# Engineering a nanobody against ribosomal RNA small subunit methyltransferase G

A lone phenylalanine, set in a loop beside an alanine, marked the site addressed here on ribosomal RNA small subunit methyltransferase G from Actinomycetota. The binder was a nanobody of 125 residues, numbered sequentially rather than by an antibody scheme. All structures and effects were predicted by modelling, and none was checked by experiment.

Target sequence: MAVSHSAALSCCRPPDTVSRETALLPSAAFHVKRDPLQQFLDVITDASQRLVADKSPAALAGHVTDARNSLPLLVGETGPLIDVGTGAGFPGVPLLLDRPELSGVLLDSRARRCEHLQEVVDRCDLHDRVEVVNLRVEEYAHGAGREAFGIAVARALAPPPVAIEFCLPLLRRGGVFVIHAGAVDADQLEQAAQALAGTVEQIVPVAGFSQRSQVVIRKQGPTPAQYPRRANAIAREPLVRPAD

Starting nanobody: EVQLQASGGGFVQPGGSLRLSCAASGYTSGINILGWFRQAPGKEREFVSAIGWRGDGRTYYADSVKGRFTISRDNSKNTVYLQMNSLRAEDTATYYCAPGPFVGGRLYPGNESYWGQGTQVTVSS

Computed backbone of the complex, before any changes:
């Protein structure tokens, strides 16, 4: 049961927007059928915290497009989905909105981010299928999240071998981790994936960007019990050695 | 990893009561929610109840048990309890506890080996 109190918070209008679309529309009655993606972006724009560097409509649209680049890689994959270190809600929220049959978790270790994410869940009518979890990934992956997910996604979480160590323990066998990465070393990624009972299935260049890729890693078996390790152990003994 | 031990099952007449316990050990800091599900022979697993492990302890119940079952927690003992009142023959099952995620009305328990054997509840005259 959700108890909703409309407190004295009044963010009835974005301070800087006179968009061409809204200038041509009747007042608020025209928006009786809310667009959840626009609701998500409005929550980001209206937030008092700085959730993204650039809140302009063009920059936010770019984040949505970036998230949606993963959709072809997720065809045929089943949930639940987890977005690890989701921050403002990218890439997880656009993906969950575009795949309404999926349930999902938005994981962030920062309490104020999780407050924002809860508002997103409420405003986008996601509360029946999306949970916000305020835990560190290494704790969650040794606890409730261990091998519980069919899909894991992350953006800007950590260098790819570290992101693999954090995210593969969340996947059941046959699950998939999709990471947005810069330039990648395929042998390095495979080495990290194999340590975590997975394998690199695809590396897909992002069109127009020679140094951006999406990497698809498939979970093939049970996670070795030591993983994920604590951050200082990862730093001391990385899964993948730095290049000579 | 989390280890879970369910106990407190038994044989009871219709209308009777039982209290189940789920004791958690290991990486309990990684638990955000604990839940109960049940499975009778030849039937699919059914969600029963869940409680938030952290925060305010929000509770959830399947429609079939609302008003009869009460879930509670004692975090000082790392234990969740399920008080089952007004038991009926259809409540007969093996009861398992599992950590979350609980999303979309379902528990998504990971590797079932973490849950232990469960505890049998039999309601029969």
């Amino acid at each position: 049961m959700a108890v909703s109190h409309s407190a004295a918070l009044s963010c009835c209008r974005p301070p800087d927007t006179v968009s061409r679309e809204t200038a041509l529309l009747p007042s608020a009655a025209f928006h009786v059928k809310r667009d959840p993606l626009q609701q998500f972006l409005d929550v980001i724009t209206d937030a008092s915290q700085r959730l993204v560097a650039d809140k302009s409509p063009a920059a936010l649209a770019g984040h949505v497009t970036d998230a949606r680049n993963s959709l072809p890689l997720l065809v045929g994959e089943t949930g639940p989905l987890i977005d690890v270190g989701t921050g403002a809600g990218f890439p997880g929220v656009p993906l969950l909105l575009d795949r309404p049959e999926l349930s999902g978790v938005l994981l962030d270790s920062r309490a104020r981010r999780c407050e924002h994410l809860q508002e997103v869940v409420d405003r986008c009518d996601l509360h029946d299928r999306v949970e916000v979890v305020n835990l560190r990934v290494e704790e969650y992956a040794h606890g409730a999240g261990r091998e519980a997910f069919g899909i894991a996604v992350a953006r800007a979480l950590a260098p790819p071998p570290v992101a693999i160590e954090f995210c593969l323990p969340l996947l059941r066998r046959g699950g998939v981790f999709v990471i947005h990465a810069g330039a990648v070393d395929a042998d390095q990624l495979e080495q990290a994936a194999q340590a975590l009972a997975g394998t690199v299935e695809q590396i897909v260049p992002v069109a127009g960007f020679s140094q951006r890729s999406q990497v698809v890693i498939r979970k093939q078996g049970p996670t070795p019990a030591q993983y994920p390790r604590r951050a200082n152990a990862i730093a001391r003994e990385p899964l993948v050695r730095p290049a000579d | 990893e989390v280890q879970l031990q369910a106990s407190g099952g038994g044989f009871v007449q219709p209308g009777g009561s039982l209290r189940l316990s789920c004791a958690a050990s290991g990486y309990t800091s990684g638990i955000n929610i604990l839940g109960w599900f049940r499975q009778a022979p030849g039937k699919e697993r059914e969600f029963v109840s869940a409680i938030g492990w952290r925060g305010d302890g929000r509770t959830y119940y399947a429609d079939s048990v609302k008003g009869r079952f009460t879930i509670s927690r004692d975090n000082s003992k790392n234990t969740v309890y399920l008080q089952m009142n007004s038991l009926r023959a259809e409540d007969t099952a093996t009861y398992y506890c599992a950590p979350g995620p609980f999303v979309g009305g379902r528990l998504y328990p990971g590797n079932e080996s973490y849950w232990g054997q469960g505890t049998q509840v039999t309601v029969s005259s």

In the starting model, the binder's CDR3 laid P101 against target V105, A148 and F149, and V103 against target S103, R129 and V130. In CDR1, G30 shared a backbone hydrogen bond with target A144, N32 hydrogen-bonded to target E131, and Y27 rested on target H142.

## 1. Y27->N and P101->A

The first mutant, combining Y27->N in CDR1 with P101->A in CDR3, was predicted to bind far worse than the start. The tyrosine had leaned on target H142, and the proline on the nonpolar target residues V105, A148 and F149. Removing both rings probably cost packing surface, but the mutant could not be placed reliably, and neither mutation could be blamed alone.

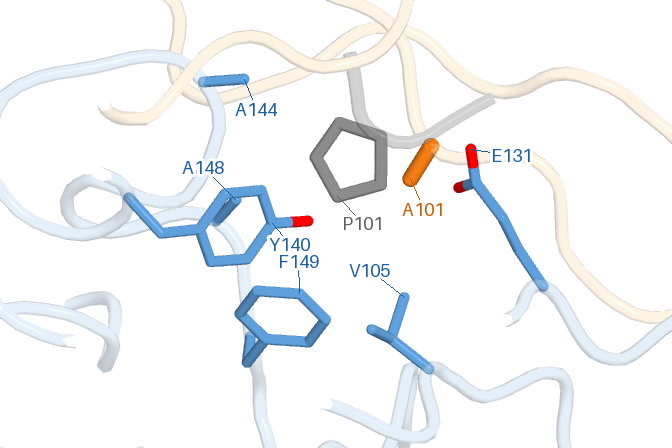
P101->A overlaid on the earlier pose near target V105, A148 and F149, with the old side chain gray, the new one orange and target residues blue. Only one of the repeated predictions is pictured each time, with dashes for its possible hydrogen bonds; the text counts only contacts that most of the models share.

## 2. S29->D and F102->V

For S29->D in CDR1 with F102->V in CDR3, the predicted effect was strongly negative, so the start was retained. Binder S29 had only grazed target L135 and E139, and binder F102 target E131. No dependable binding mode emerged. The aspartate may have repelled target E139, or the branched valine may have disturbed CDR3.

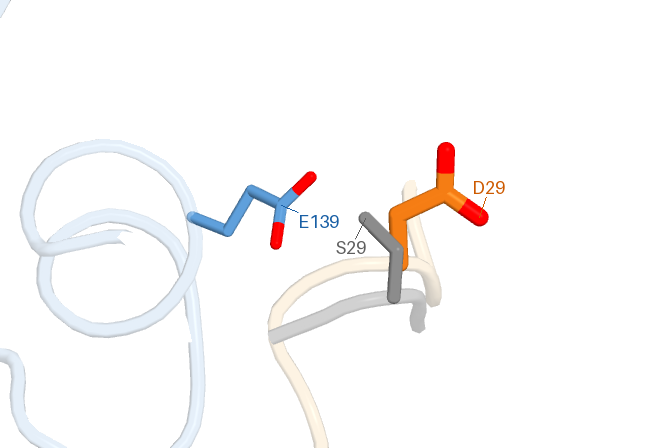
S29->D shown with target E139.

## 3. L34->M and W53->I

With L34->M in CDR1 and W53->I in CDR2, the nanobody was predicted to bind far better. Neither position touched the target consistently, before or after. Elsewhere, binder E1 gained a backbone hydrogen bond to target H142, while binder N32 stopped packing against target V133.

The flexible methionine or the smaller isoleucine may have let the loops settle differently, although the contacts did not explain so large a gain. Both mutations were carried forward.

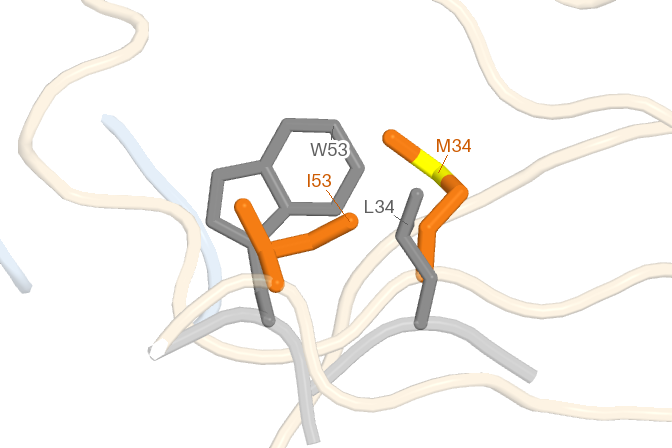
L34->M and W53->I, with no target residue near enough to draw.

## 4. G55->Y

The CDR2 mutation G55->Y had a negative predicted effect relative to the best design so far and was dropped. Neither residue made lasting contact with the target. Any cost was presumably indirect, perhaps because glycine allows backbone angles that are unfavorable for tyrosine.

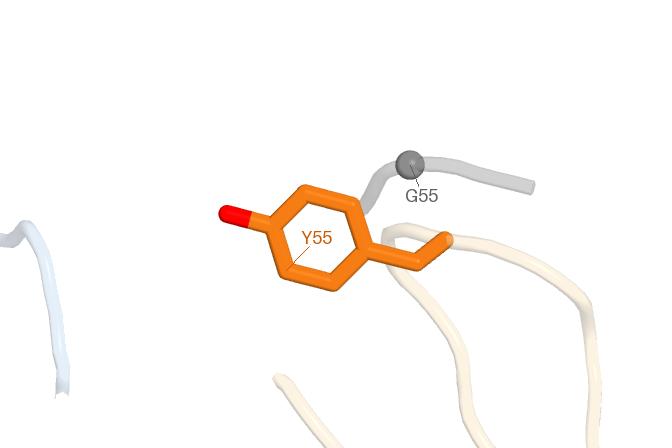
G55->Y, with no target residue within drawing range.

## 5. N32->Y

The mutant carrying N32->Y in CDR1 was predicted to bind much worse. The asparagine's small amide had hydrogen-bonded to E131 on a target strand. A bulky aromatic ring probably could not reproduce that fit, though the modelled complex was too uncertain to show where it went.

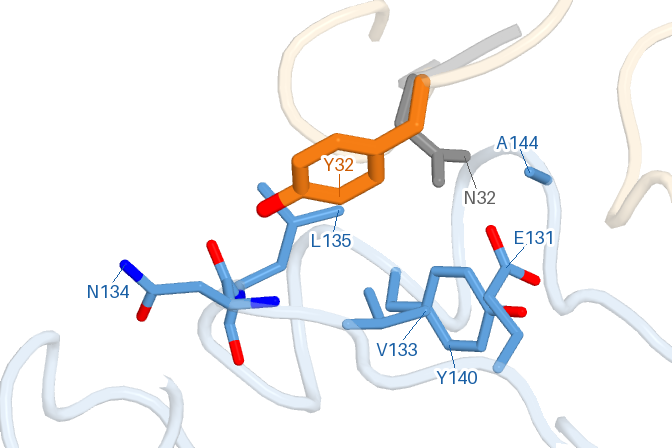
N32->Y superimposed on the earlier pose, near target E131, V133 and L135.

## 6. G30->I and F102->K

Together, G30->I in CDR1 and F102->K in CDR3 had a large negative predicted effect. Binder G30 had bonded backbone to backbone with target A144, and the backbone of binder F102 had hydrogen-bonded to target E131. Such bonds need no particular side chain, but a branched one replacing glycine may obstruct the close approach. With no reliable placement, the two mutations' roles remained unresolved.

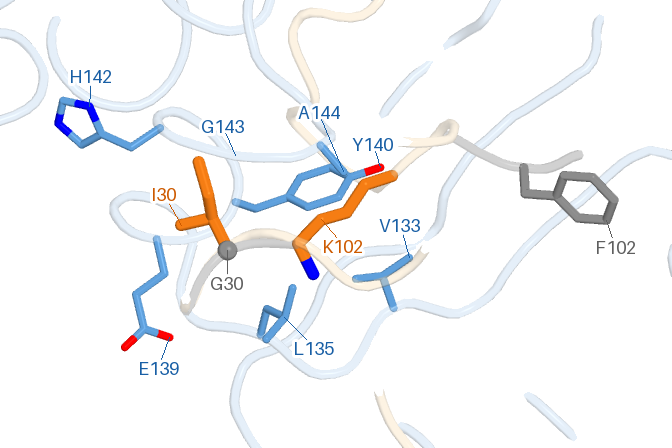
F102->K and G30->I laid onto the earlier pose, with target residues including V133, E139 and A144.

## 7. I31->T

After I31->T in CDR1, the nanobody was predicted to bind far worse. The isoleucine had only brushed target G143 and A144, and the mutant found no convincing orientation. Such light contact hardly explained the loss; the hydrophobic side chain may instead have supported the binder's own loop.

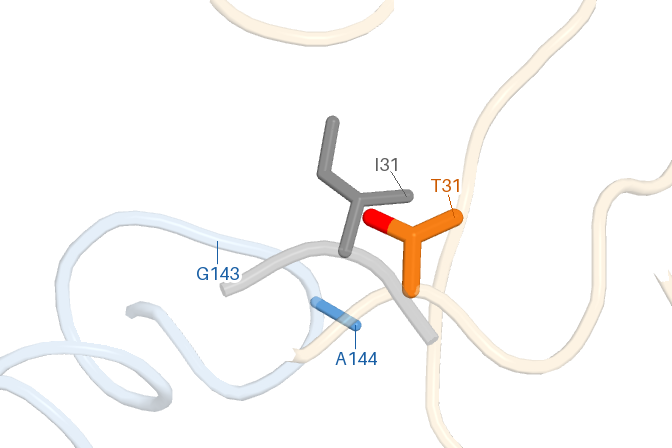
I31->T beside target G143 and A144.

## 8. V103->T

The predicted effect of V103->T in CDR3 was sharply negative. The valine had nestled against target S103, R129 and V130, whereas the threonine's contacts could not be established. Threonine has nearly the same shape but swaps a methyl for a hydroxyl, suggesting that this spot disfavored a polar group that must shed water to pack.

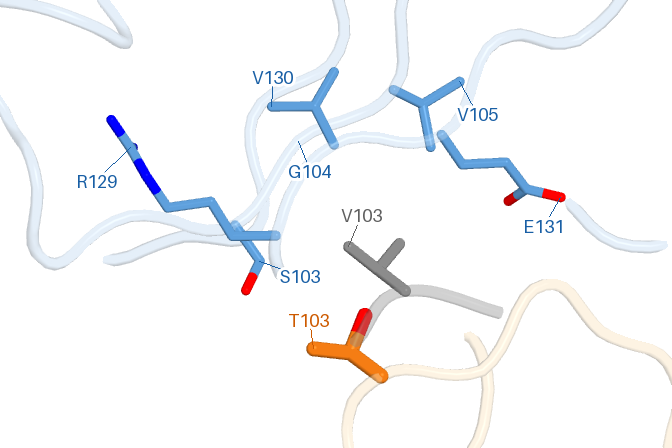
V103->T overlaid on the earlier pose, near target S103, R129, V130 and E131.

## 9. Y27->L

The CDR1 mutant Y27->L was predicted to bind much worse than the best design so far. The tyrosine had lain against H142 in a target helix, and no trustworthy complex formed with leucine. Nonpolar character alone seemed insufficient. A flat ring may suit the histidine better, which would also fit the double mutant containing Y27->N.

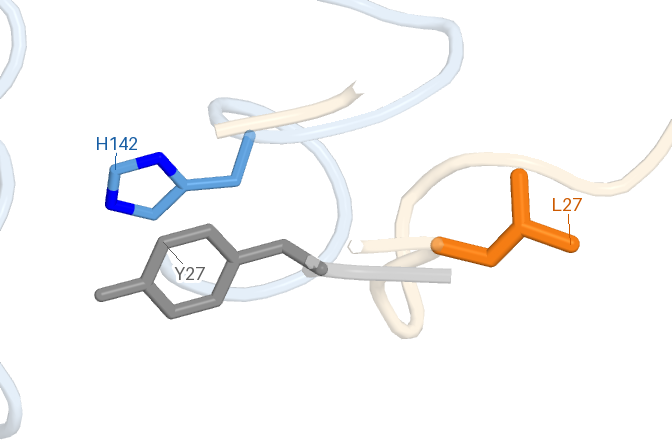
Y27->L placed on the earlier pose beside target H142.

## 10. G30->Y and G100->Y

Pairing G30->Y in CDR1 with G100->Y in CDR3 gave a strongly negative predicted effect. Both glycines had been near target A144, the first hydrogen-bonded to its backbone and the second just in reach. Two large rings could have crowded this loop, although the mutant's position was uncertain and either might have been responsible.

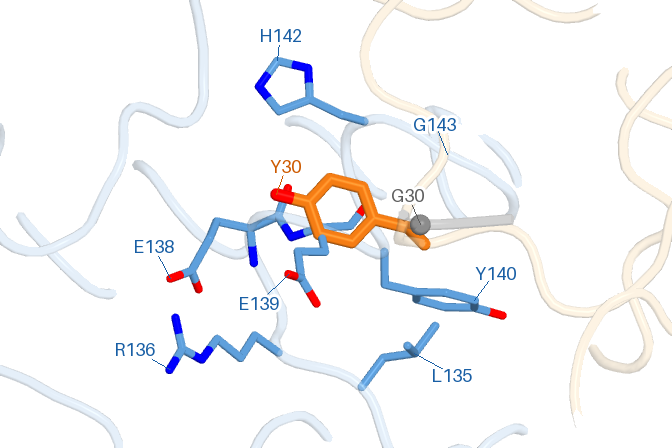
G30->Y superimposed on the earlier pose, near target L135, E139, Y140 and H142.

## 11. G30->T and P101->L

The mutant with G30->T in CDR1 and P101->L in CDR3 was predicted to bind far worse. The glycine had bonded to the backbone of target A144, and the proline had sat against target A148 and F149. Leucine is nonpolar but lacks proline's rigidity, while threonine adds a branch beside the backbone. Either could have spoiled the fit; no credible arrangement emerged to distinguish them.

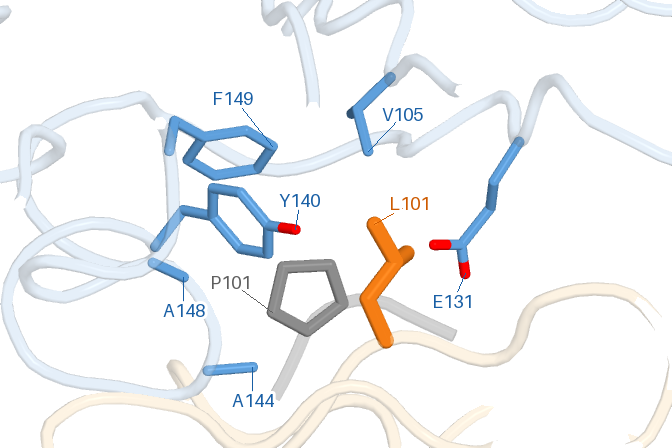
P101->L laid onto the earlier pose, near target V105, A148 and F149.

## 12. G57->S

The predicted effect of G57->S in CDR2 was positive, and the mutation was kept. Neither residue engaged the target steadily, but contacts changed elsewhere. Binder Y27 gained packing against target E139, and binder Y114 hydrogen-bonded to the backbone of target H142 and packed against target R146. Binder E1 lost its hydrogen bond to that histidine, along with its packing and salt bridge to that arginine.

Serine may have restrained CDR2 and subtly adjusted the fit, though the link to these changes was unclear.

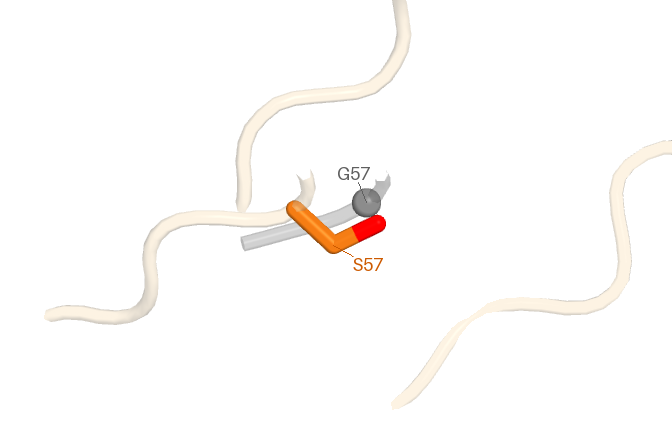
G57->S, with no target residue close enough to appear.

## 13. L107->F

With L107->F in CDR3, the nanobody was predicted to bind better, and this mutant became the best design so far. Neither side chain held a persistent target contact, and binder G104 lost its backbone hydrogen bond with target D128. The contacts therefore did not account for the gain. The larger ring possibly improved packing within the nanobody.

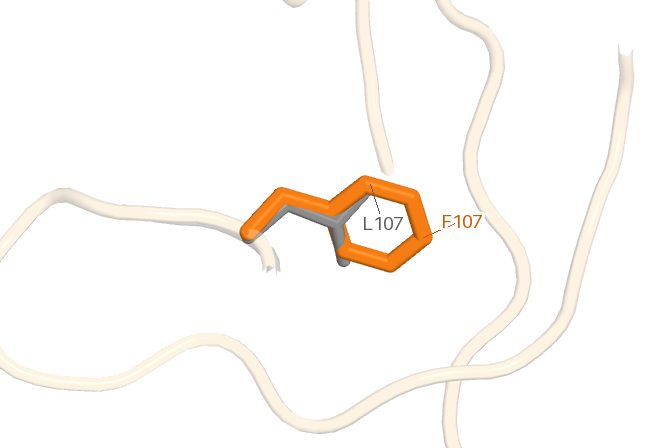
L107->F, with no target residue near enough to show.

## 14. Y108->R

The CDR3 mutation Y108->R had a large negative predicted effect. Arginine still packed against target P80, as tyrosine had, but the nanobody shifted and binder N32 lost contact with target L135. Aromatic rings stack well on proline, and a flexible, charged chain was probably a poor substitute.

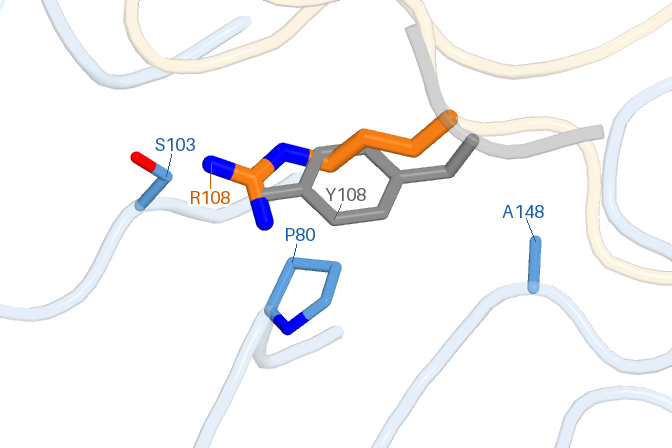
Y108->R with target P80, S103 and A148.

## 15. N32->K

The mutant bearing N32->K in CDR1 was predicted to bind much worse. The asparagine had by now been packing against target L135; lysine instead formed a salt bridge with target E131. The nanobody moved, and binder G104 regained its backbone bond with target D128. However, binder G30 lost its bond with target A144, binder R54 left target L135, and binder P99 left target G143.

Accommodating the longer side chain apparently cost more than the charge pair returned, consistent with the result for the bulky tyrosine.

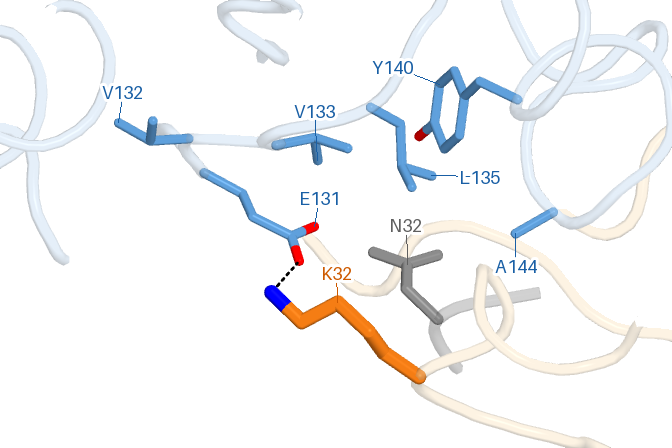
N32->K near target E131, V133, L135 and A144.

## 16. G104->I and Y108->F

For G104->I with Y108->F, both in CDR3, the predicted effect was strongly negative. The binder's glycine had skimmed target S103, D128 and R129, and its tyrosine had rested on target P80. The mutant could not be positioned with confidence. Isoleucine may have strained the loop, but a cost from losing the tyrosine hydroxyl could not be excluded.

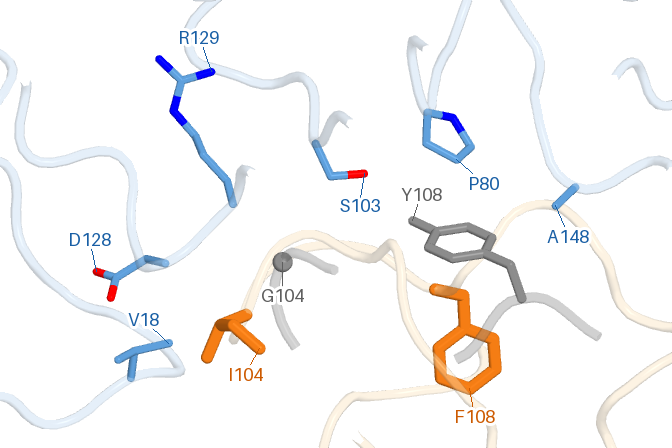
G104->I and Y108->F overlaid on the earlier pose, near target P80, S103, D128 and R129.

## 17. G30->Q

With G30->Q in CDR1, the nanobody was predicted to bind far worse. Glutamine packed against target E139, but the binder shifted and the backbone hydrogen bond with target A144 disappeared. This single mutation supported what the double mutants at position 30 had only suggested: a side chain here probably prevented the two backbones from meeting.

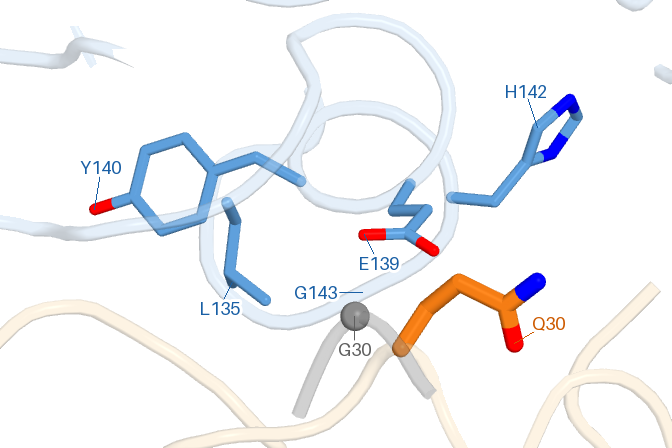
G30->Q near target L135, E139, H142 and G143.

## The resulting design

The best design overall was mutant 13, carrying L34->M, W53->I, G57->S and L107->F. It was predicted to bind far better than the start, with a confidently modelled interface.

Final nanobody: EVQLQASGGGFVQPGGSLRLSCAASGYTSGINIMGWFRQAPGKEREFVSAIGIRGDSRTYYADSVKGRFTISRDNSKNTVYLQMNSLRAEDTATYYCAPGPFVGGRFYPGNESYWGQGTQVTVSS

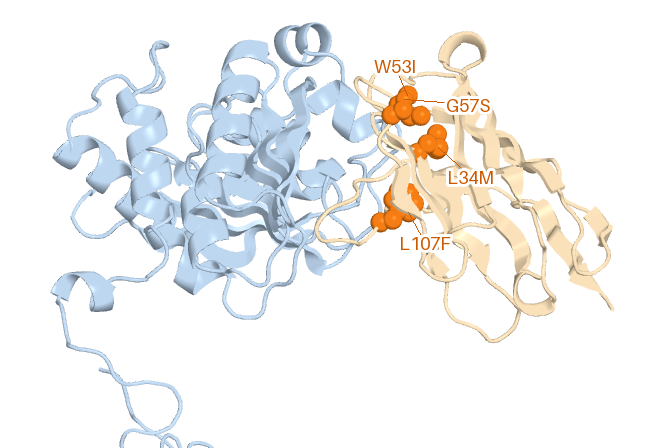
The whole final complex, with the target pale blue, the binder pale orange and side chains that differ from the start as orange spheres.

## What this target wanted from a binder

The predictions favored a close, largely nonpolar fit by CDR3: rigid P101 against target A148 and F149, hydrophobic V103 against target S103 and E131, and aromatic Y108 on target P80. Binder P99 covered target G143 and A144. Binder N111 and Y114 both packed against target R146 and hydrogen-bonded to the target backbone at R146 and H142, respectively.

In CDR1, they favored glycine at 30 for the backbone bond to target A144, hydrophobic isoleucine at 31 beside target G143, and compact asparagine at 32, which joined binder R54 on target L135. Tyrosine was preferred at 27, although it was not among the final design's main contacts. Binder R54, P99, N111 and Y114 were never varied, so their side-chain requirements remained open.

The predictions argued against adding a side chain at binder position 30, bulk at 32, polarity at 31 or 103, or positive charge at 108. They favored preserving the contact residues and varying loop positions away from the target, where every gain arose, although G55->Y showed that these positions could also carry a cost.